Changing a minibinder against a Vecturithrix granuli protein

The target is a polymerase nucleotidyl transferase domain-containing protein from Vecturithrix granuli.

Target sequence: MPDTLTILRELKQLLQAHFPGDIQDVVLFGSQAAGSARKDSDYDVLIVLKRDYTWKRKKALRYVCYDIGLKYDIFLDIKIISFNELHYTIQGKNPVFIQALEHGVFA

Starting binder sequence: QYLALREAFLRALREENEANGGLYSAQIERLEELFALYEESGPGRLPEEVFDELMDLIARFDFDSSDADAVIDSMEEEREEAAQ

Structure prediction before any mutation:
């Protein structure tokens, strides 16, 4: 199994291939990023998009992530936010995004 | 299956709202209105724009992706079945 950063980079490349020009950041956070993860802990991943998304686009993004999860037999816990949501809406005020962006591992 | 998933989703969102000082209270009220419309009209009779508003709003509250995604998938299945 490749290391975590290698998997994260593969995920970003696959997302960029399926959603050209829309993927800003792919960030690992939580216990896997902190090095405190127990065996079989979930991988908490934040995806920052350049454009706003509909529920259908979010579903399409989720399926790409699912393919990586199946490939490496890992559980990805995916959070998705757009640039506008992060910076100009109440959604961006949730501390989970601030903490992920401050302490996470970027692909 | 839908009702259990909706209850779990709203419970998680209310807990997150309390932890954040009521930041999402207006959105929770709107969600409750839209869920009521979905349940009263049935999945096949809710207008497309109202259904999409509800689904888009659920999608924004992805604090536990399995809960929001599960509700979305259940409702999409119910609506597809109602269209057949």
């Amino acid at each position: 199994m490749p290391d975590t950063l290698t998997i994260l980079r593969e995920l970003k490349q696959l997302l960029q291939a399926h959603f050209p020009g829309d993927i800003q950041d792919v960030v690992l956070f939580g216990s896997q990023a902190a090095g405190s993860a127990r065996k079989d802990s979930d991988y908490d991943v934040l995806i920052v998009l350049k454009r706003d998304y509909t529920w259908k686009r979010k579903k399409a993004l989720r399926y790409v992530c699912y393919d990586i999860g199946l490939k490496y037999d890992i559980f990805l816990d995916i959070k998705i936010i757009s640039f506008n949501e992060l910076h100009y809406t109440i959604q961006g005020k949730n501390p989970v995004f601030i903490q992920a962006l401050e302490h996470g591992v970027f692909a | 299956q839908y009702l259990a998933l909706r209850e779990a989703f709203l419970r998680a969102l209310r807990e997150e709202n309390e932890a954040n000082g009521g930041l999402y209270s207006a959105q929770i009220e709107r969600l409750e209105e839209l869920f009521a419309l979905y349940e009263e009209s049935g999945p096949g009779r809710l207008p497309e724009e109202v259904f999409d508003e509800l689904m888009d709003l659920i999608a924004r509250f992805d604090f536990d992706s399995s809960d929001a995604d599960a509700v979305i998938d259940s409702m999409e299945e119910e609506r597809e079945e109602a269209a057949q």

All structures and binding effects here were computed rather than measured, so experiments might tell a different story.

The first variant made two changes to the starting binder, the initial baseline: A59M and D73E. Binder A59 lay against target W55 and hydrogen-bonded through its backbone to target K58, while D73 formed a salt bridge with target R62. The pair was predicted to weaken binding and was dropped. Methionine spread across target Y53, T54, W55 and K58, but E73 found no stable partner, and binder D69 stopped packing against R62. Either crowding at 59 or the disturbance around R62 could have been responsible.

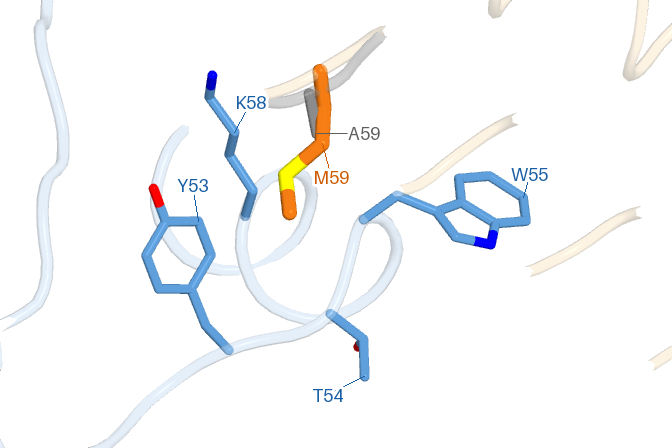
A59M beside target Y53, T54, W55 and K58, with the old side chain gray, the new one orange and target residues blue. Throughout, dashed lines are the polar contacts of just the one model drawn; the discussion ignores those that don't recur across predictions.

F51L and E76R came next. Binder F51 and E76 both rested on target W55, and E76 also formed a salt bridge with target K59. Predicted affinity fell, so neither was kept. The smaller leucine lost hold of W55, while arginine still touched it but gave up K59. Placing a positive charge near a lysine was a plausible cost, although the lost aromatic contact may also have mattered.

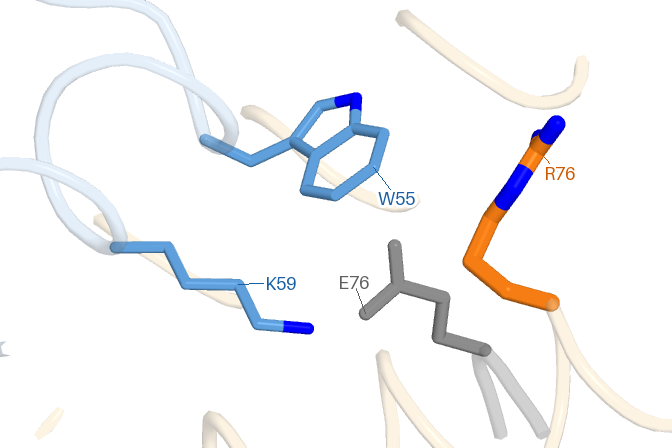
E76R with target W55 and K59.

L23M altered a binder loop residue that leaned on target I90. Predicted affinity was about the same, and leucine stayed. Methionine made the same contact, suggesting that either of these similarly sized nonpolar side chains could cover the isoleucine.

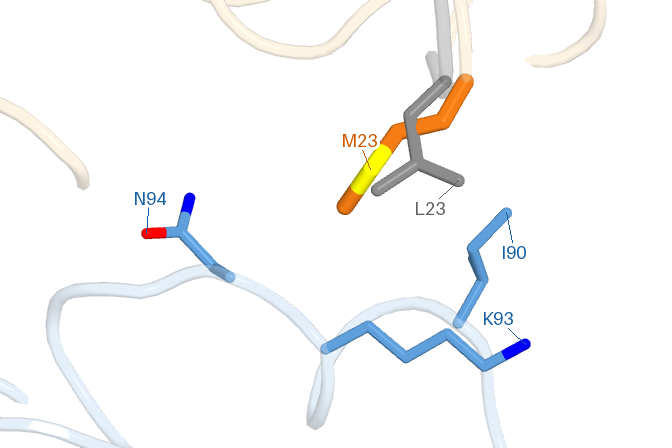
L23M near target I90, K93 and N94.

M55F replaced the methionine in binder helix 3 that sat against target W55. This variant was predicted to bind far more weakly and was discarded. Phenylalanine still touched W55, so the contacts alone did not explain the drop. Perhaps a rigid ring fitted poorly where a flexible methionine could bend around the tryptophan.

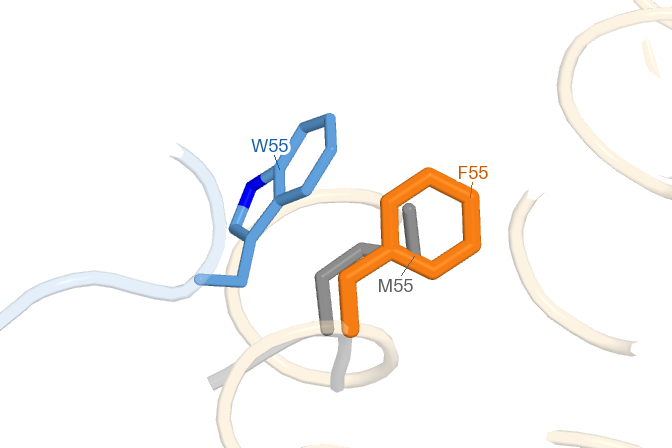
M55F and target W55.

Q27A was paired with E76D. Binder Q27 only grazed target I90, whereas E76 contacted target W55 and paired with K59. The result was expected to be a much weaker binder and was not kept. No reliable bound arrangement emerged, so its contacts could not be read. Aspartate keeps the charge but has less reach, which may have mattered, though Q27A could not be cleared of blame.

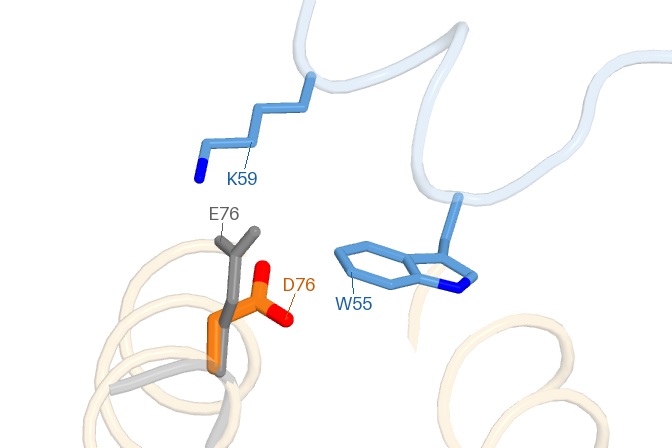
E76D overlaid on the earlier design's pose, with target W55 and K59.

The next variant combined D52E and D69Q. Binder D52 hydrogen-bonded to target W55, and D69 both lay along target R62 and formed a salt bridge with it. Predicted binding hardly moved, and the baseline stood. E52 kept the hydrogen bond and added packing on W55. Q69 still touched R62, but the arginine's salt bridges to positions 69 and 73 gave way to one with binder D62. The charge pairing there appeared able to rearrange at little net cost.

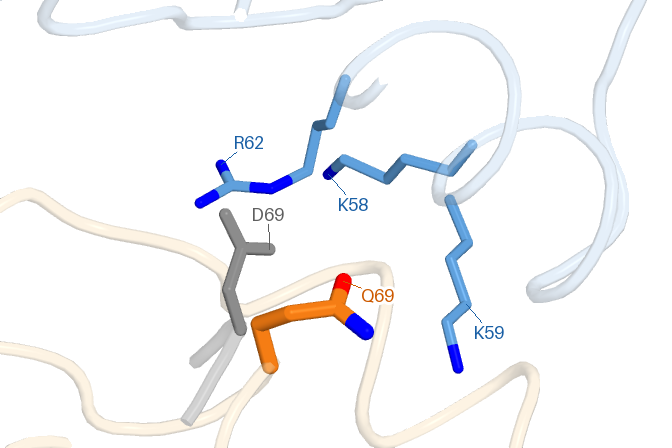
D69Q among target K58, K59 and R62.

F63D put an acid in place of a binder loop phenylalanine that touched target N94. The variant was predicted to bind about as well as the baseline and was not adopted. Aspartate formed a salt bridge with target K79 instead, so one interaction may simply have compensated for the other.

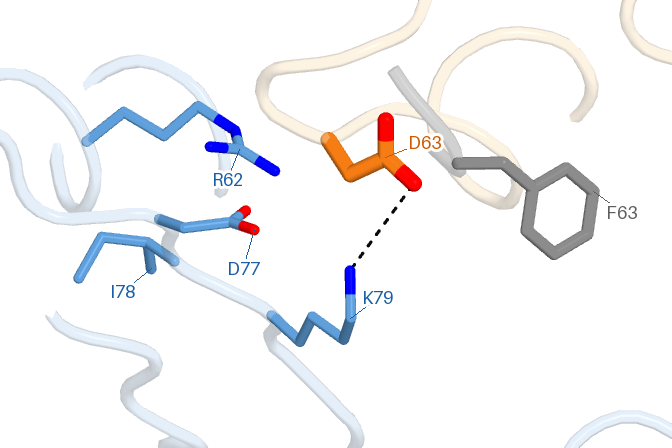
F63D with target R62, D77, I78 and K79, the old binder overlaid on the new pose.

D52R and F63M were then tried together, replacing the binder residues that hydrogen-bonded to target W55 and touched target N94, respectively. The combination was predicted to bind worse and was set aside. Arginine lay against W55 without the hydrogen bond, and methionine made no lasting contact. Since position 63 had already tolerated one replacement, suspicion fell more on D52R, which brought a positive charge toward a lysine-rich helix, but neither change was tested alone.

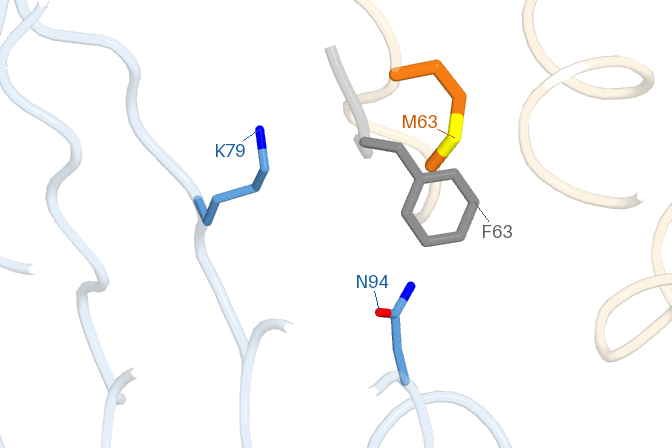
F63M near target K79 and N94.

D62K reversed the charge of a binder loop residue that packed against target K58 and formed a salt bridge with it. Predicted affinity stayed roughly level, leaving the baseline in place. Lysine hydrogen-bonded to target Y53 and the I80 backbone, touched I81, Q91 and F97, and paired with E85. Binder R60, however, lost its own salt bridge to E85. The new contacts may have been offset by this competition and by the loss of the K58 pairing.

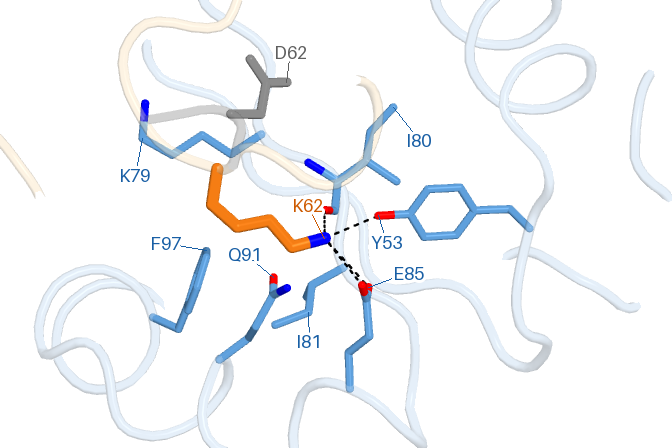
D62K with target Y53, K79, I80, I81, E85, Q91 and F97.

D62Q gave the same binder position, still paired with target K58 in the baseline, a neutral amide. This change was predicted to strengthen binding, and the variant became the baseline. Q62 lay against target K79 and I80, hydrogen-bonding to K79 through its own backbone and also to the backbone of I80. A neutral polar residue probably suited this target strand because it could satisfy backbone groups without taking E85 away from binder R60.

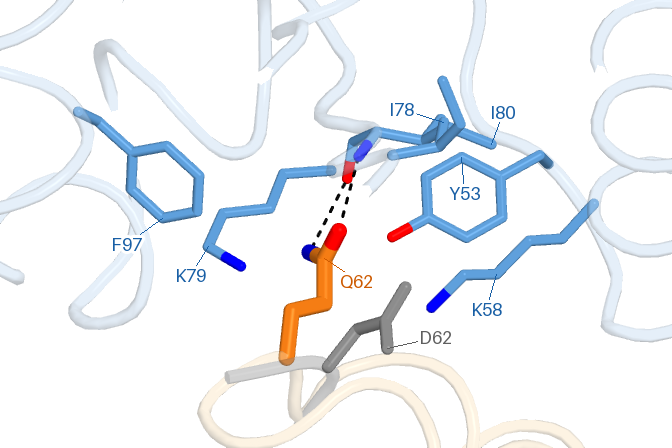
D62Q with target Y53, K58, I78, K79, I80 and F97.

On this baseline, D69E and E76Y changed the binder acids paired with target R62 and K59, respectively. Predicted affinity declined, and both were dropped. E69 preserved the contacts with R62, while tyrosine stayed on target W55 but could not form a salt bridge. That made E76Y the likelier cause, even though binder D73 took up the pairing with K59.

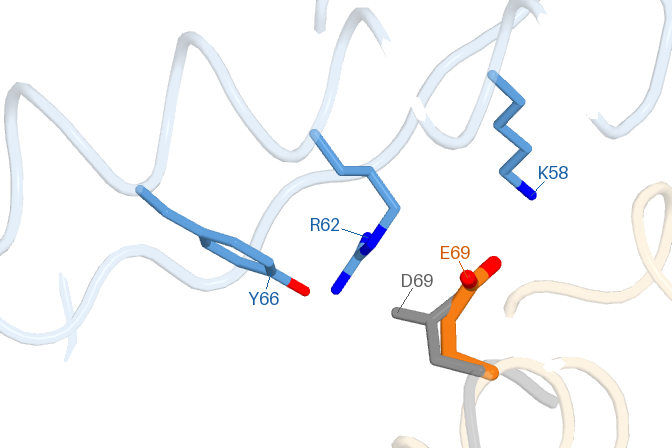
D69E near target K58, R62 and Y66.

D69N, by itself, removed the charge from the binder residue lying along target R62. It was predicted to leave binding essentially unchanged and was not retained. Asparagine kept the packing without the salt bridge. That bridge seemed dispensable, perhaps because surrounding water weakens the benefit of surface ion pairs.

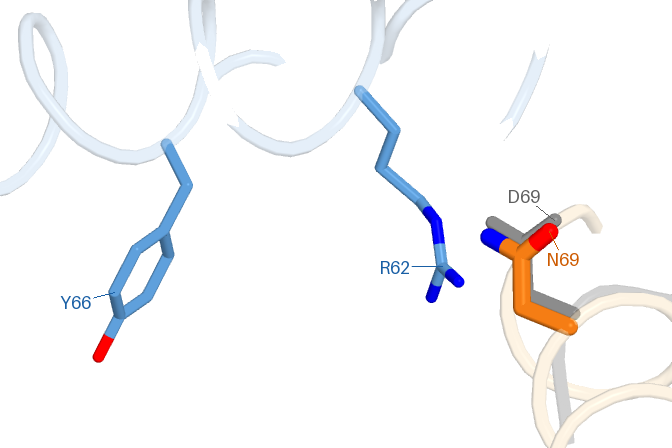
D69N beside target R62 and Y66.

F61M changed a binder loop residue that only brushed target Q91. The variant was expected to be a comparable binder, so phenylalanine remained. Methionine was just as marginal a contact. Binder R60 lost a hydrogen bond to target Y53 and Q62 stopped packing on target K79, apparently at little cost.

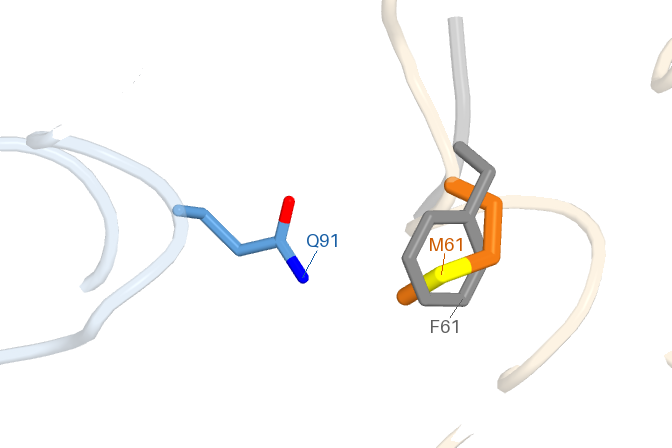
F61M and target Q91.

R60Y replaced a binder arginine that hydrogen-bonded to target Y53 and its backbone, packed against Y53 and Q91, and formed a salt bridge with E85. Predicted affinity fell sharply, and the change was discarded. Tyrosine touched E85 and Q91 and made a backbone hydrogen bond to Q91, but the Y53 contacts and the salt bridge were gone, as was binder L23's contact with target K93. Arginine's combination of reach, hydrogen-bond donors and positive charge was probably hard to replace.

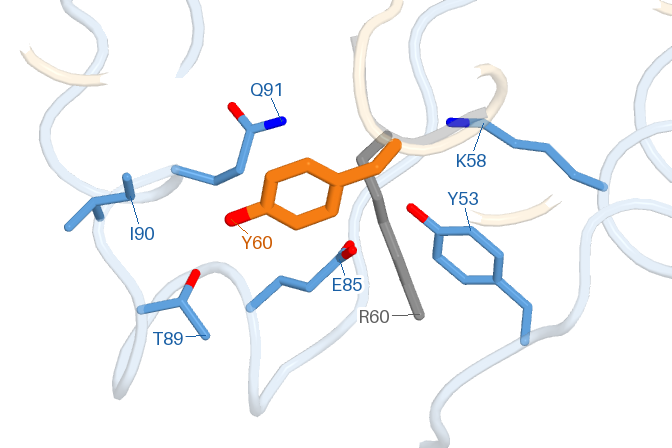
R60Y among target Y53, K58, E85, T89, I90 and Q91.

N20S and Q62S followed. Binder N20 had no consistent target contact, while Q62 engaged target K79 and I80. The variant was predicted to bind more tightly and became the baseline. S62 kept the hydrogen bond to the I80 backbone, added one to target K58 and touched F97. S20 stayed out of contact, but binder E16 now hydrogen-bonded to target N94, and F61 settled against Q91. A compact hydroxyl at 62 may have let the loop seat better, though an indirect effect of N20S was also possible.

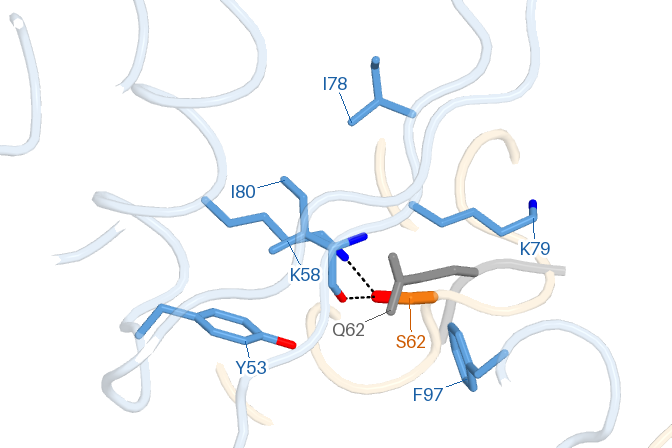
Q62S with target Y53, K58, I78, K79, I80 and F97.

A59W and S62Y introduced aromatic rings into the binder. A59 had rested on target W55 and bonded through its backbone to K58, while S62 contacted target K58, I80 and F97. The pair was predicted to weaken binding greatly and was abandoned. No trustworthy pose was found. Crowding was a reasonable guess, since both small residues sat close against the target, but the effects of the two changes could not be separated.

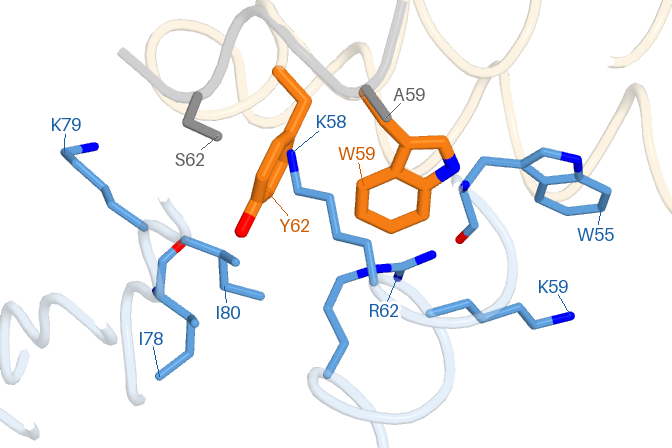
S62Y and A59W overlaid on the earlier design's pose, with target W55, K58, K59, R62, I78, K79 and I80.

E16D shortened the acid in binder helix 1 that hydrogen-bonded to target N94. This variant was predicted to bind more weakly, so glutamate stayed. Aspartate apparently could not reach N94. Binder R60 and S62 also lost their hydrogen bonds to the backbones of target Y53 and I80. A few contacts formed elsewhere, but the pattern suggested that the binder had shifted unfavorably.

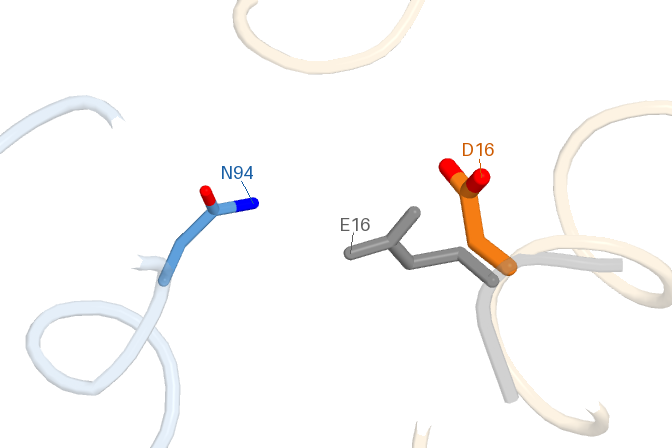
E16D and target N94.

D56N neutralized a residue in binder helix 3 that hydrogen-bonded to the backbone of target W55. Predicted affinity rose, and the change was carried into the baseline. Asparagine made the same bond, so the contacts offered no explanation. One possibility is that a neutral amide is easier to strip of water than a carboxylate, while still accepting a hydrogen bond.

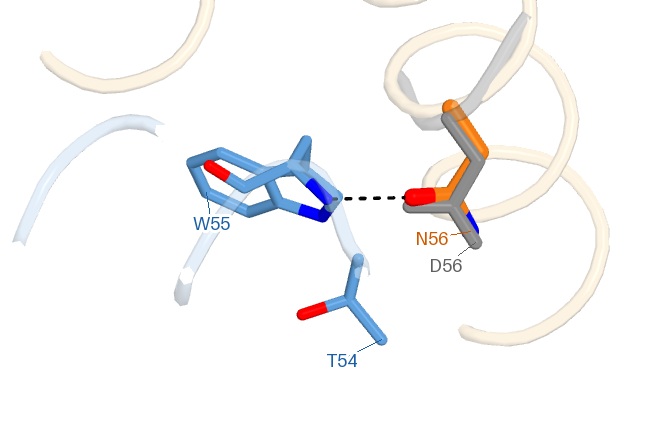
D56N beside target T54 and W55.

E16T and D69Q altered the binder's hydrogen bond partner for target N94 and one of its salt-bridge partners for target R62. The variant was predicted to bind far worse and was not kept. Threonine lost N94, while glutamine still lay against R62. Binder F51 also came off target W55, and R60 lost its packing and backbone hydrogen bond with target Y53. Neutral residues at 69 had been tolerated earlier and shortening E16 had not, so E16T was the likelier cause, though it was not isolated.

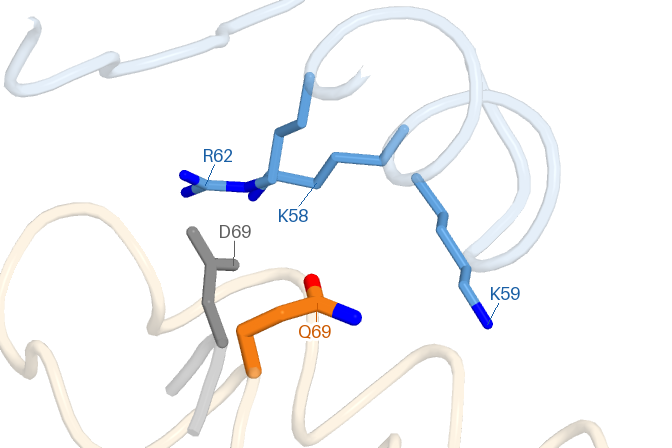
D69Q near target K58, K59 and R62.

The best design overall was the baseline reached with D56N. It differed from the start by N20S, D56N and D62S, had a confidently modelled interface, and was predicted to bind far more tightly than the starting binder.

Final binder sequence: QYLALREAFLRALREENEASGGLYSAQIERLEELFALYEESGPGRLPEEVFDELMNLIARFSFDSSDADAVIDSMEEEREEAAQ

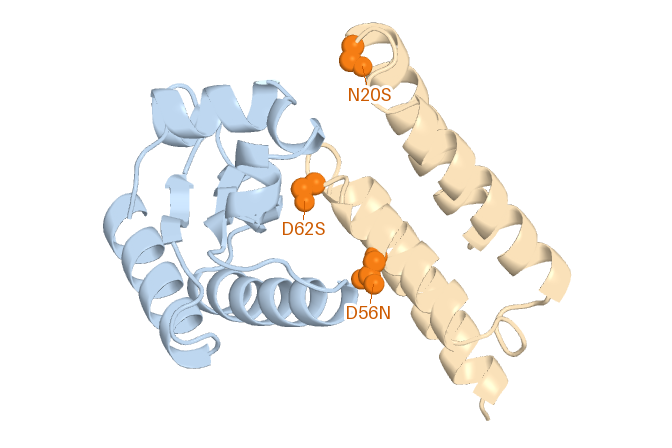
The whole final complex, with the target pale blue, the binder pale orange and side chains that differ from the start as orange spheres.

For this target, the predictions favored a close fit around its W55, supplied by binder F51, M55, A59, I72 and E76, with hydrogen bonds from D52 and N56. Methionine was strongly preferred to phenylalanine at 55, and a neutral amide to an acid at 56. Binder R60 appeared to anchor the patch formed by target Y53, E85 and Q91. At binder 62, a neutral polar residue able to bond to the target I80 backbone did best. Binder 16 favored a glutamate long enough to reach target N94, while L23, Y24 and Q27 covered target I90.

The predictions also supported keeping binder E76 opposite target K59 and keeping position 59 small, although that evidence came only from paired changes. Binder positions 23, 61, 63 and 69 tolerated at least one substitution. The changes to avoid were the aromatic replacements tried at 55 and 60, shorter side chains at 16 and, less certainly, bulky rings at 59 and 62 or arginine at 52 and 76.